Designing a minibinder against plastocyanin

The binder covers a surface of plastocyanin made mostly of loops, where a phenylalanine, a proline and a histidine lie among polar side chains and backbone groups. It is a 92-residue minibinder that meets this surface with its third and fourth helices.

Target sequence: MTLLTRRATLRLAATSFALPLAAAMARADGHATNHTVVIKDFAFTPANLQIKAGDTVTWVNQDSAQHSAWESTNNAFDIGLLSTGQSASLTFARAGAFNYRCRPHGNMRGSITIS

Starting binder sequence: QRYFAEALREVTTAEALERVLDDMEAFVEREAKRVGKNAAEALAQLKVVIQNTKAHARKWAAKNGGKLTPKQLKKLKANGFSYLELYREILQ

All structures and binding effects described here are computed predictions, not measurements. Each candidate is compared with the parent sequence, the best design up to that point. Edited residues always belong to the binder.

What happens with Gln45 to Met, Trp60 to Tyr and Ser82 to Gln? In helix 3, Gln45 rests against target Leu4, while Trp60 hydrogen-bonds to target Asp41 and contacts Phe42. Ser82, in helix 4, grazes the target loop from Pro104 to Asn107. Predicted affinity decreases sharply, and the binder cannot be placed reliably. Losing the tryptophan's contacts may contribute.

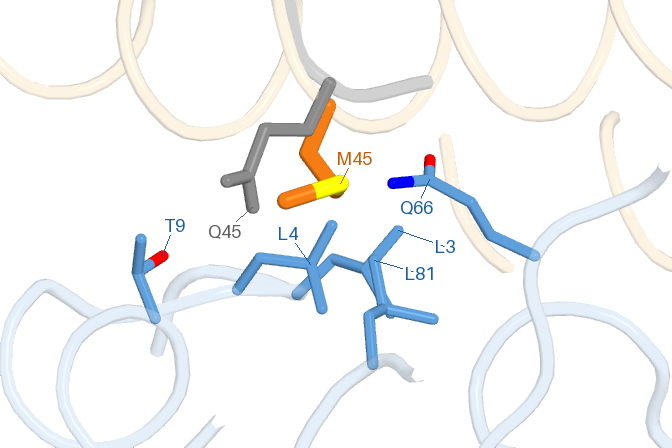
Binder Gln45 to Met, with the old side chain gray, the new one orange and target residues, including Leu4 and Gln66, blue. These views use one predicted model apiece and draw its polar contacts as dashes; the text follows the consensus of the predictions, so the two can differ.

How do Leu76 to Glu and Leu86 to Phe fare? These helix 4 leucines touch nonpolar target residues, the first Phe42 and the second Leu3 and Pro104. There is a large decrease in predicted affinity, with no dependable model of the complex. A charge beside the target's phenyl ring could be costly, as could extra bulk at position 86.

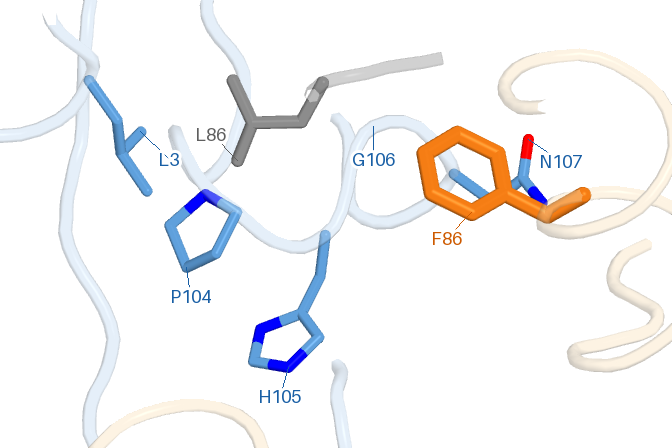
Binder Leu86 to Phe near target Leu3 and Pro104.

What about Lys33 to Glu, Lys75 to His and Asn79 to Gln? Lys33, in helix 2, has no stable target contact. In helix 4, Lys75 hydrogen-bonds to the backbone of target Asp41 and lies against Phe42, and Asn79 touches target Phe42 and His105. Predicted affinity decreases steeply, leaving the binding geometry uncertain. Histidine may lack the reach for lysine's backbone bond.

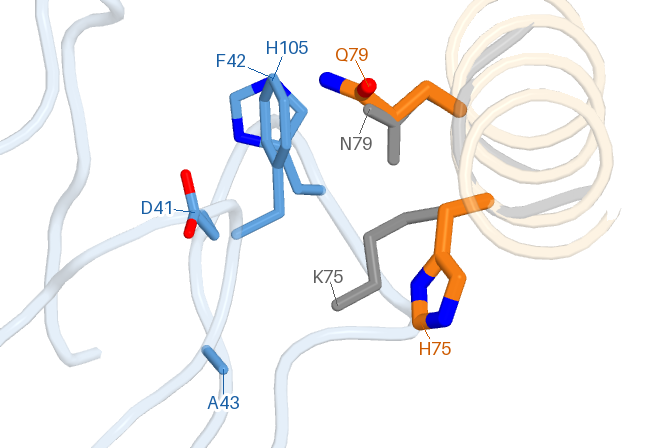
Binder Asn79 to Gln and Lys75 to His beside target Asp41, Phe42 and His105.

What follows from Ala42 to Glu, His56 to Ile and Ala78 to Glu? Binder Ala42 brushes target Thr2 and Leu3, and Ala78 brushes target Asn107. His56, in helix 3, hydrogen-bonds to target Asp41 and Ser64 and contacts Phe42 and Asp63. Predicted affinity decreases greatly, and no clear arrangement emerges. Isoleucine's side chain cannot form hydrogen bonds, a plausible cause, though the added charges may also matter.

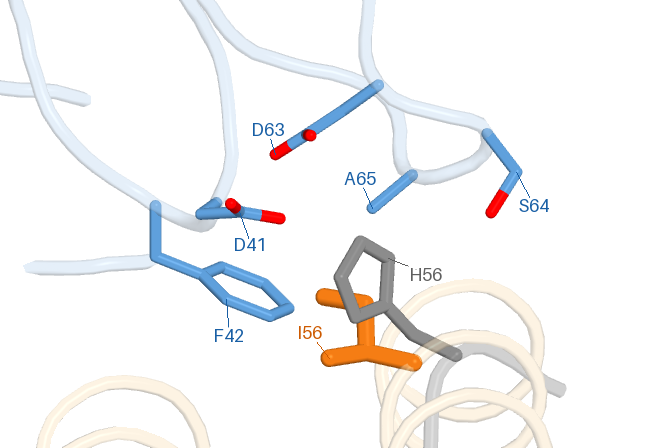
Binder His56 to Ile among target Asp41, Phe42, Asp63 and Ser64.

How does the design respond to Lys75 to Arg, Ala78 to Leu and Glu89 to Leu? Of these helix 4 residues, only Lys75 engages the target substantially, at Asp41 and Phe42. Predicted affinity decreases markedly, without a trustworthy placement. Keeping a positive charge at position 75 is apparently not enough in this combination.

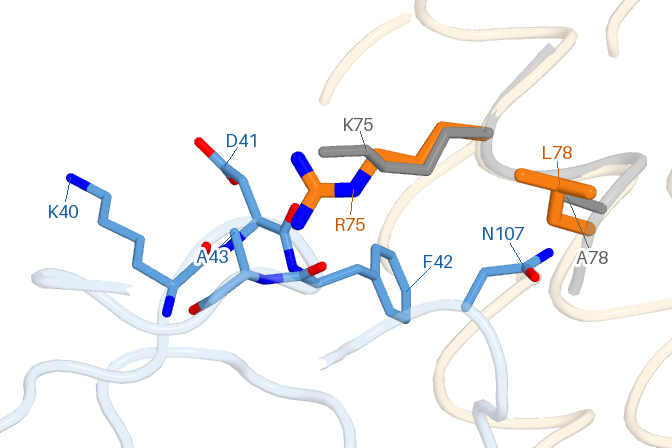
Binder Lys75 to Arg and Ala78 to Leu near target Asp41, Phe42 and Asn107.

What do Asn52 to Val and Ser82 to Ala do? Asn52, in helix 3, sits against target Ala65, and Ser82 skims the target loop around Gly106. Predicted affinity decreases by a wide margin, and the complex is poorly defined. Both edits remove polar groups, which may suit these loops better than hydrocarbon does.

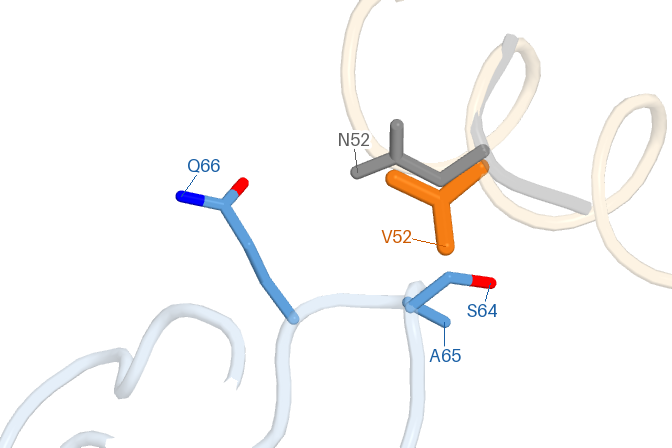
Binder Asn52 to Val beside target Ser64, Ala65 and Gln66.

What comes of Val48 to Glu and Asn52 to Gln? Val48 lightly touches target Gln66, one helical turn from where Asn52 meets target Ala65. Predicted affinity increases, and this candidate becomes the parent sequence. Glu48 stays at the margin, while Gln52 keeps the Ala65 contact, rests against target Gln66 and hydrogen-bonds to its backbone. Glutamine's extra carbon probably brings the amide within reach, although the two edits are not tested separately.

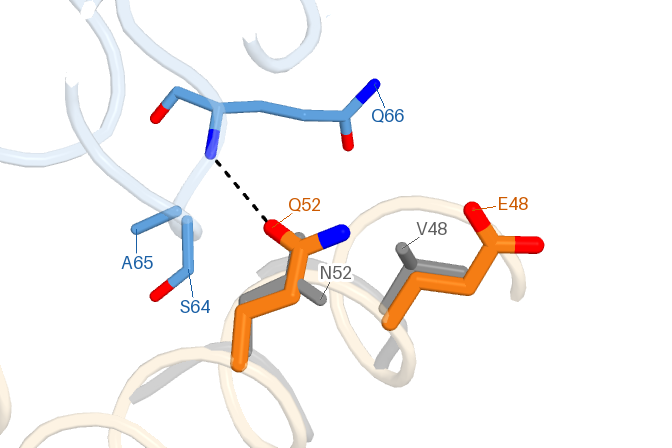
Binder Asn52 to Gln and Val48 to Glu with target Ser64, Ala65 and Gln66.

Where do Glu48 to Leu and Leu86 to Asn lead? Glu48 grazes target Gln66, and Leu86 covers target Pro104. Predicted affinity decreases heavily, with no reliable bound structure. One reading is that the polar asparagine leaves the proline ring poorly covered.

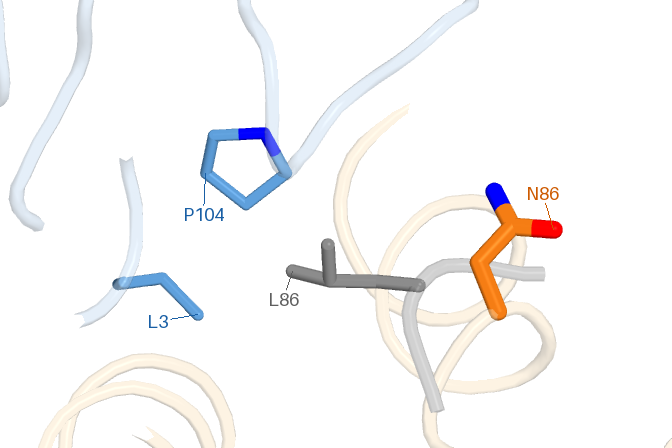
Binder Leu86 to Asn near target Leu3 and Pro104.

What if Glu48 to Leu and Leu86 to Asn come with Val49 to His? Val49, in helix 3, also touches target Pro104. Predicted affinity increases greatly, and all three edits enter the parent sequence. His49 lies against Pro104, Asn86 hydrogen-bonds to that proline's backbone, and Leu48 only brushes target Gln66. His49 is the sole difference from the previous candidate, so it accounts for the reversal in this setting. Its larger side chain may cover the proline well enough for Asn86 to take a polar role.

The binder also shifts. Gln52 stops packing against target Gln66, His56 loses its bond to target Ser64, and Trp60 leaves target Phe42.

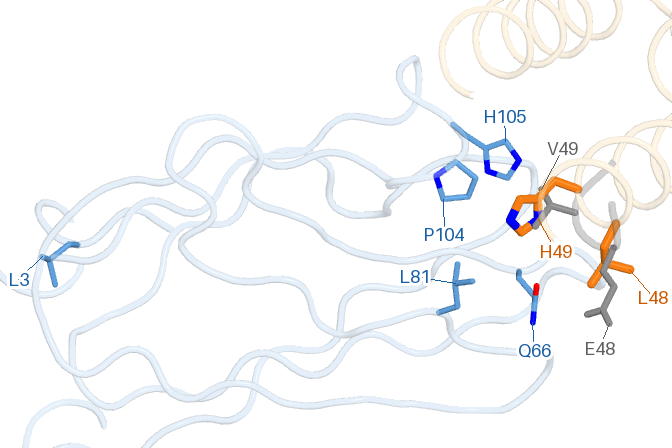
Binder Val49 to His and Glu48 to Leu near target Gln66, Leu81 and Pro104.

How do Gln45 to Leu and Trp60 to Lys compare? In the new parent sequence, Gln45 hydrogen-bonds to target Gln66 and Trp60 leans on target Asp41. Predicted affinity decreases sharply, and the placement is doubtful. Leucine cannot keep the hydrogen bond, and any attraction between lysine and the aspartate seems insufficient to offset the losses.

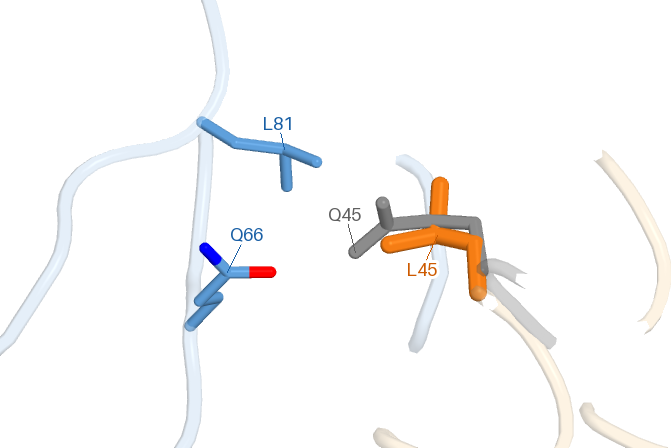
Binder Gln45 to Leu beside target Gln66 and Leu81.

What is the effect of Trp60 to Ser, Ala78 to Lys and Tyr83 to Phe? Trp60 contacts target Asp41 and Ala78 now sits against target Asn107. Tyr83, in helix 4, both touches and hydrogen-bonds to target His105. A large decrease in predicted affinity follows, with no convincing complex. The missing hydroxyl, the lost indole ring or crowding at position 78 could each be responsible.

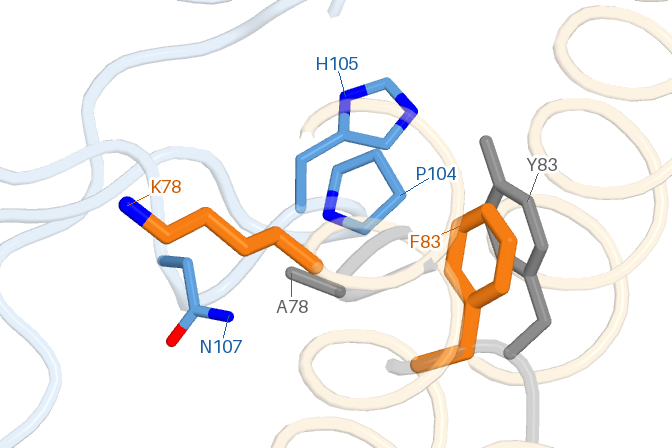
Binder Tyr83 to Phe and Ala78 to Lys with target Pro104, His105 and Asn107.

What about His49 to Leu and Asn79 to Met? His49 meets target Pro104, and Asn79 meets target Phe42 and His105. Predicted affinity is essentially unchanged, so the parent sequence stays. Both new side chains keep those contacts, and binder Gln52 gains a hydrogen bond to target Gln66. Filling space may matter more than polarity at these two positions, though opposing effects could cancel.

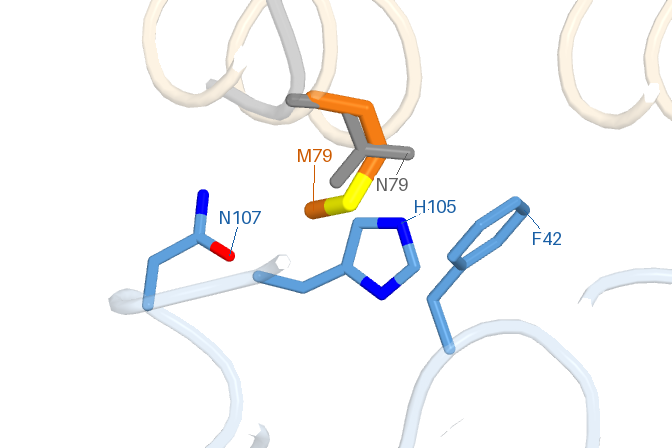
Binder Asn79 to Met near target Phe42, His105 and Asn107.

What happens with Lys75 to Leu and Tyr83 to Gln? The old residues hydrogen-bond to the target's Asp41 backbone and His105, respectively, and Lys75 also contacts target Phe42. Predicted affinity decreases steeply. Leu75 only skims target Asp41 and Asn107, and Gln83 hardly reaches His105. Losing bonds and packing on two target loops at once is the likely cause.

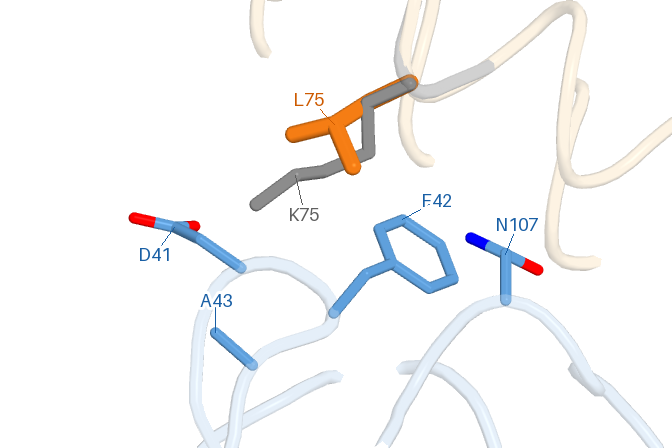
Binder Lys75 to Leu beside target Asp41, Phe42 and Asn107.

How does a candidate with Lys75 to Glu, Ala78 to Leu and Asn86 to Ile fare? Lys75 and Asn86 bond to the target backbone at Asp41 and Pro104, and Ala78 touches target Asn107. Predicted affinity decreases greatly. Glu75 and Ile86 rest on target Phe42 and Pro104, but both backbone bonds are gone, and Leu78 finds no lasting contact. This suggests that packing alone does not replace those bonds.

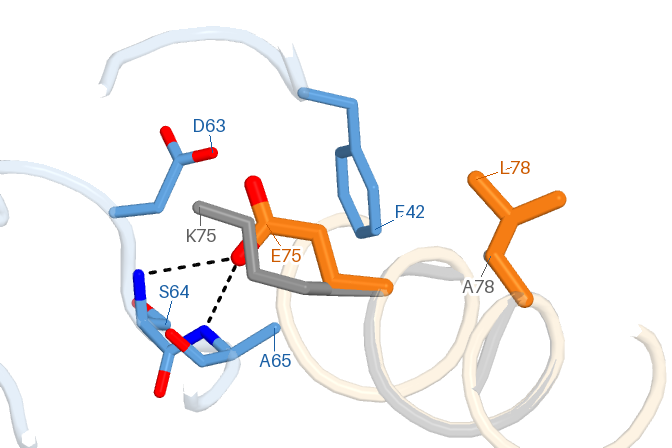
Binder Lys75 to Glu and Ala78 to Leu, shown with target Phe42, Asp63, Ser64 and Ala65.

What do Leu76 to Phe and Tyr83 to Leu bring? Leu76 lies against target Phe42, and Tyr83 bonds to target His105. The decrease in predicted affinity is large, and the binder's position is unresolved. Leucine cannot supply tyrosine's hydrogen bond, and a ring at position 76 may crowd the target's own.

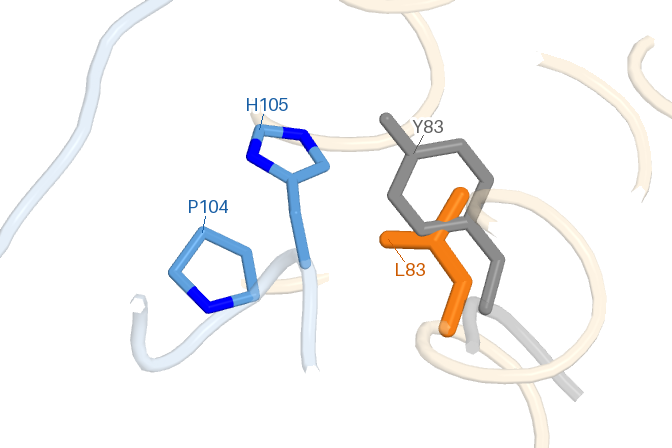
Binder Tyr83 to Leu next to target Pro104 and His105.

What results from Gln45 to Phe and Lys75 to Val? Gln45 bonds to target Gln66, and Lys75 to the backbone of target Asp41. Predicted affinity decreases strongly. Phe45 settles against target Leu81 and Val75 keeps contact with target Phe42, but these nonpolar contacts apparently fail to repay the lost hydrogen bonds.

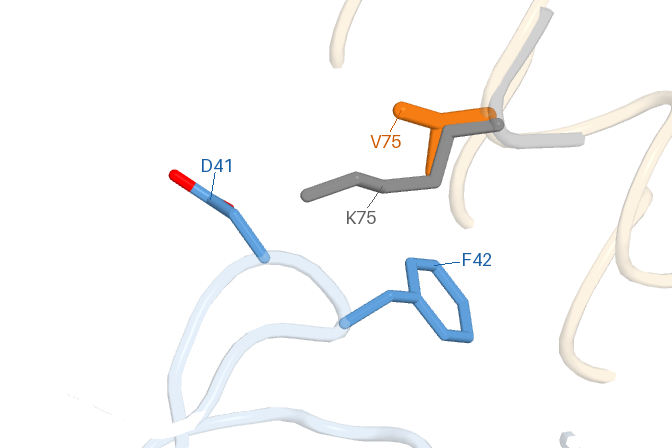
Binder Lys75 to Val beside target Asp41 and Phe42.

How does the interface respond to Trp60 to Tyr and Ser82 to Tyr? Trp60 touches target Asp41, and Ser82 now hydrogen-bonds to the backbone of target Gly106. Predicted affinity decreases sharply, with no credible bound arrangement. Tyrosine may be too large where serine approaches the backbone, although Tyr60 also appears in an earlier candidate that fares poorly.

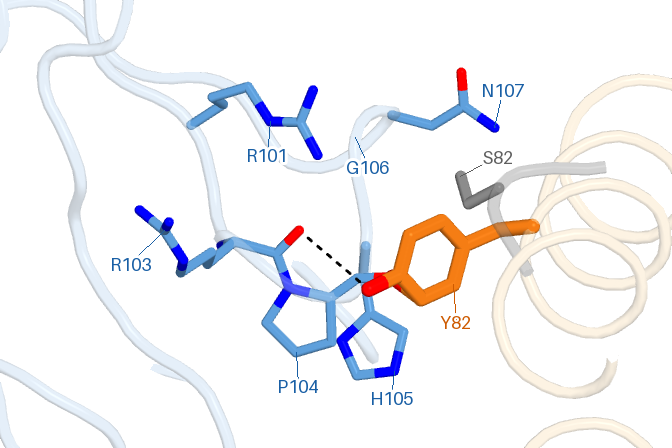
Binder Ser82 to Tyr near target Pro104, His105, Gly106 and Asn107.

What follows from His49 to Asn and Asn86 to Arg? Both old residues engage target Pro104, His49 by packing and Asn86 through a backbone hydrogen bond. Predicted affinity decreases by a wide margin, and the model is too uncertain to show new contacts. Asparagine may cover the proline less well than histidine or leucine, and arginine may be too long for the backbone bond.

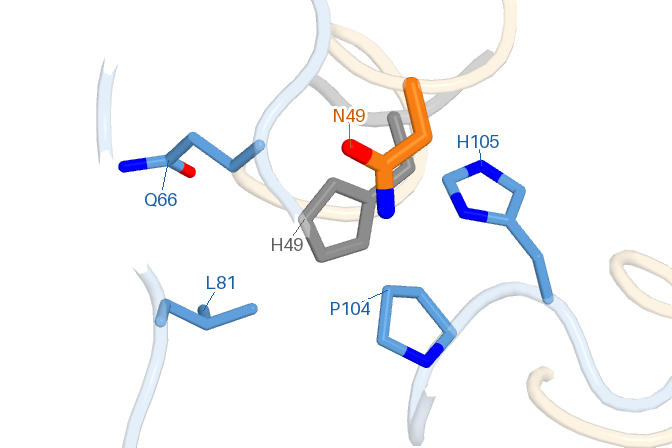
Binder His49 to Asn near target Gln66, Leu81 and Pro104.

The best design overall is the candidate that introduces His49. It differs from the start by Val48 to Leu, Val49 to His, Asn52 to Gln and Leu86 to Asn, and its predicted affinity is far higher, with a confidently modelled interface.

Final binder sequence: QRYFAEALREVTTAEALERVLDDMEAFVEREAKRVGKNAAEALAQLKLHIQQTKAHARKWAAKNGGKLTPKQLKKLKANGFSYLENYREILQ

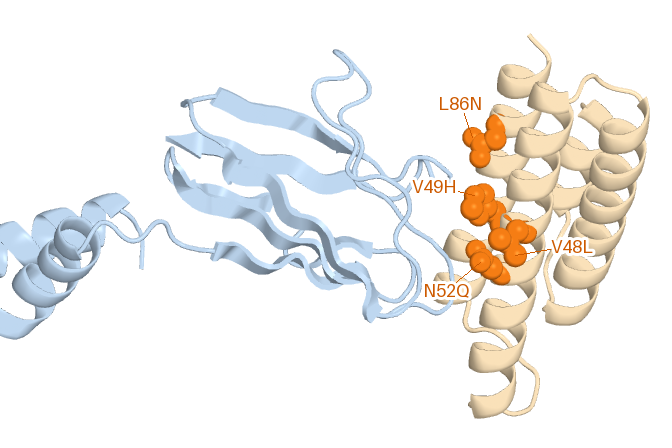
The final complex, with the target pale blue, the binder pale orange and side chains that differ from the start as orange spheres.

The predictions favor a binder that covers the target's Phe42, Pro104 and His105 while hydrogen-bonding to the surrounding loops. Polar side chains of suitable length reach the target backbone: Gln52 at Gln66, Lys75 at Asp41, Ser82 at Gly106 and Asn86 at Pro104. Binder Gln45, His56 and Tyr83 add bonds to target Gln66, Asp41 and His105, respectively. Packing comes from the large Trp60, the nonpolar Leu76 and the small Ala78, along with positions 49 and 79, where histidine with asparagine and leucine with methionine do about equally well.

The predictions disfavor trading those hydrogen-bonding residues for nonpolar ones, replacing Lys75, enlarging positions 78 or 82, and using Leu48 and Asn86 while position 49 remains valine. Because the edits come in groups, these cautions apply more firmly to the combinations than to any single residue.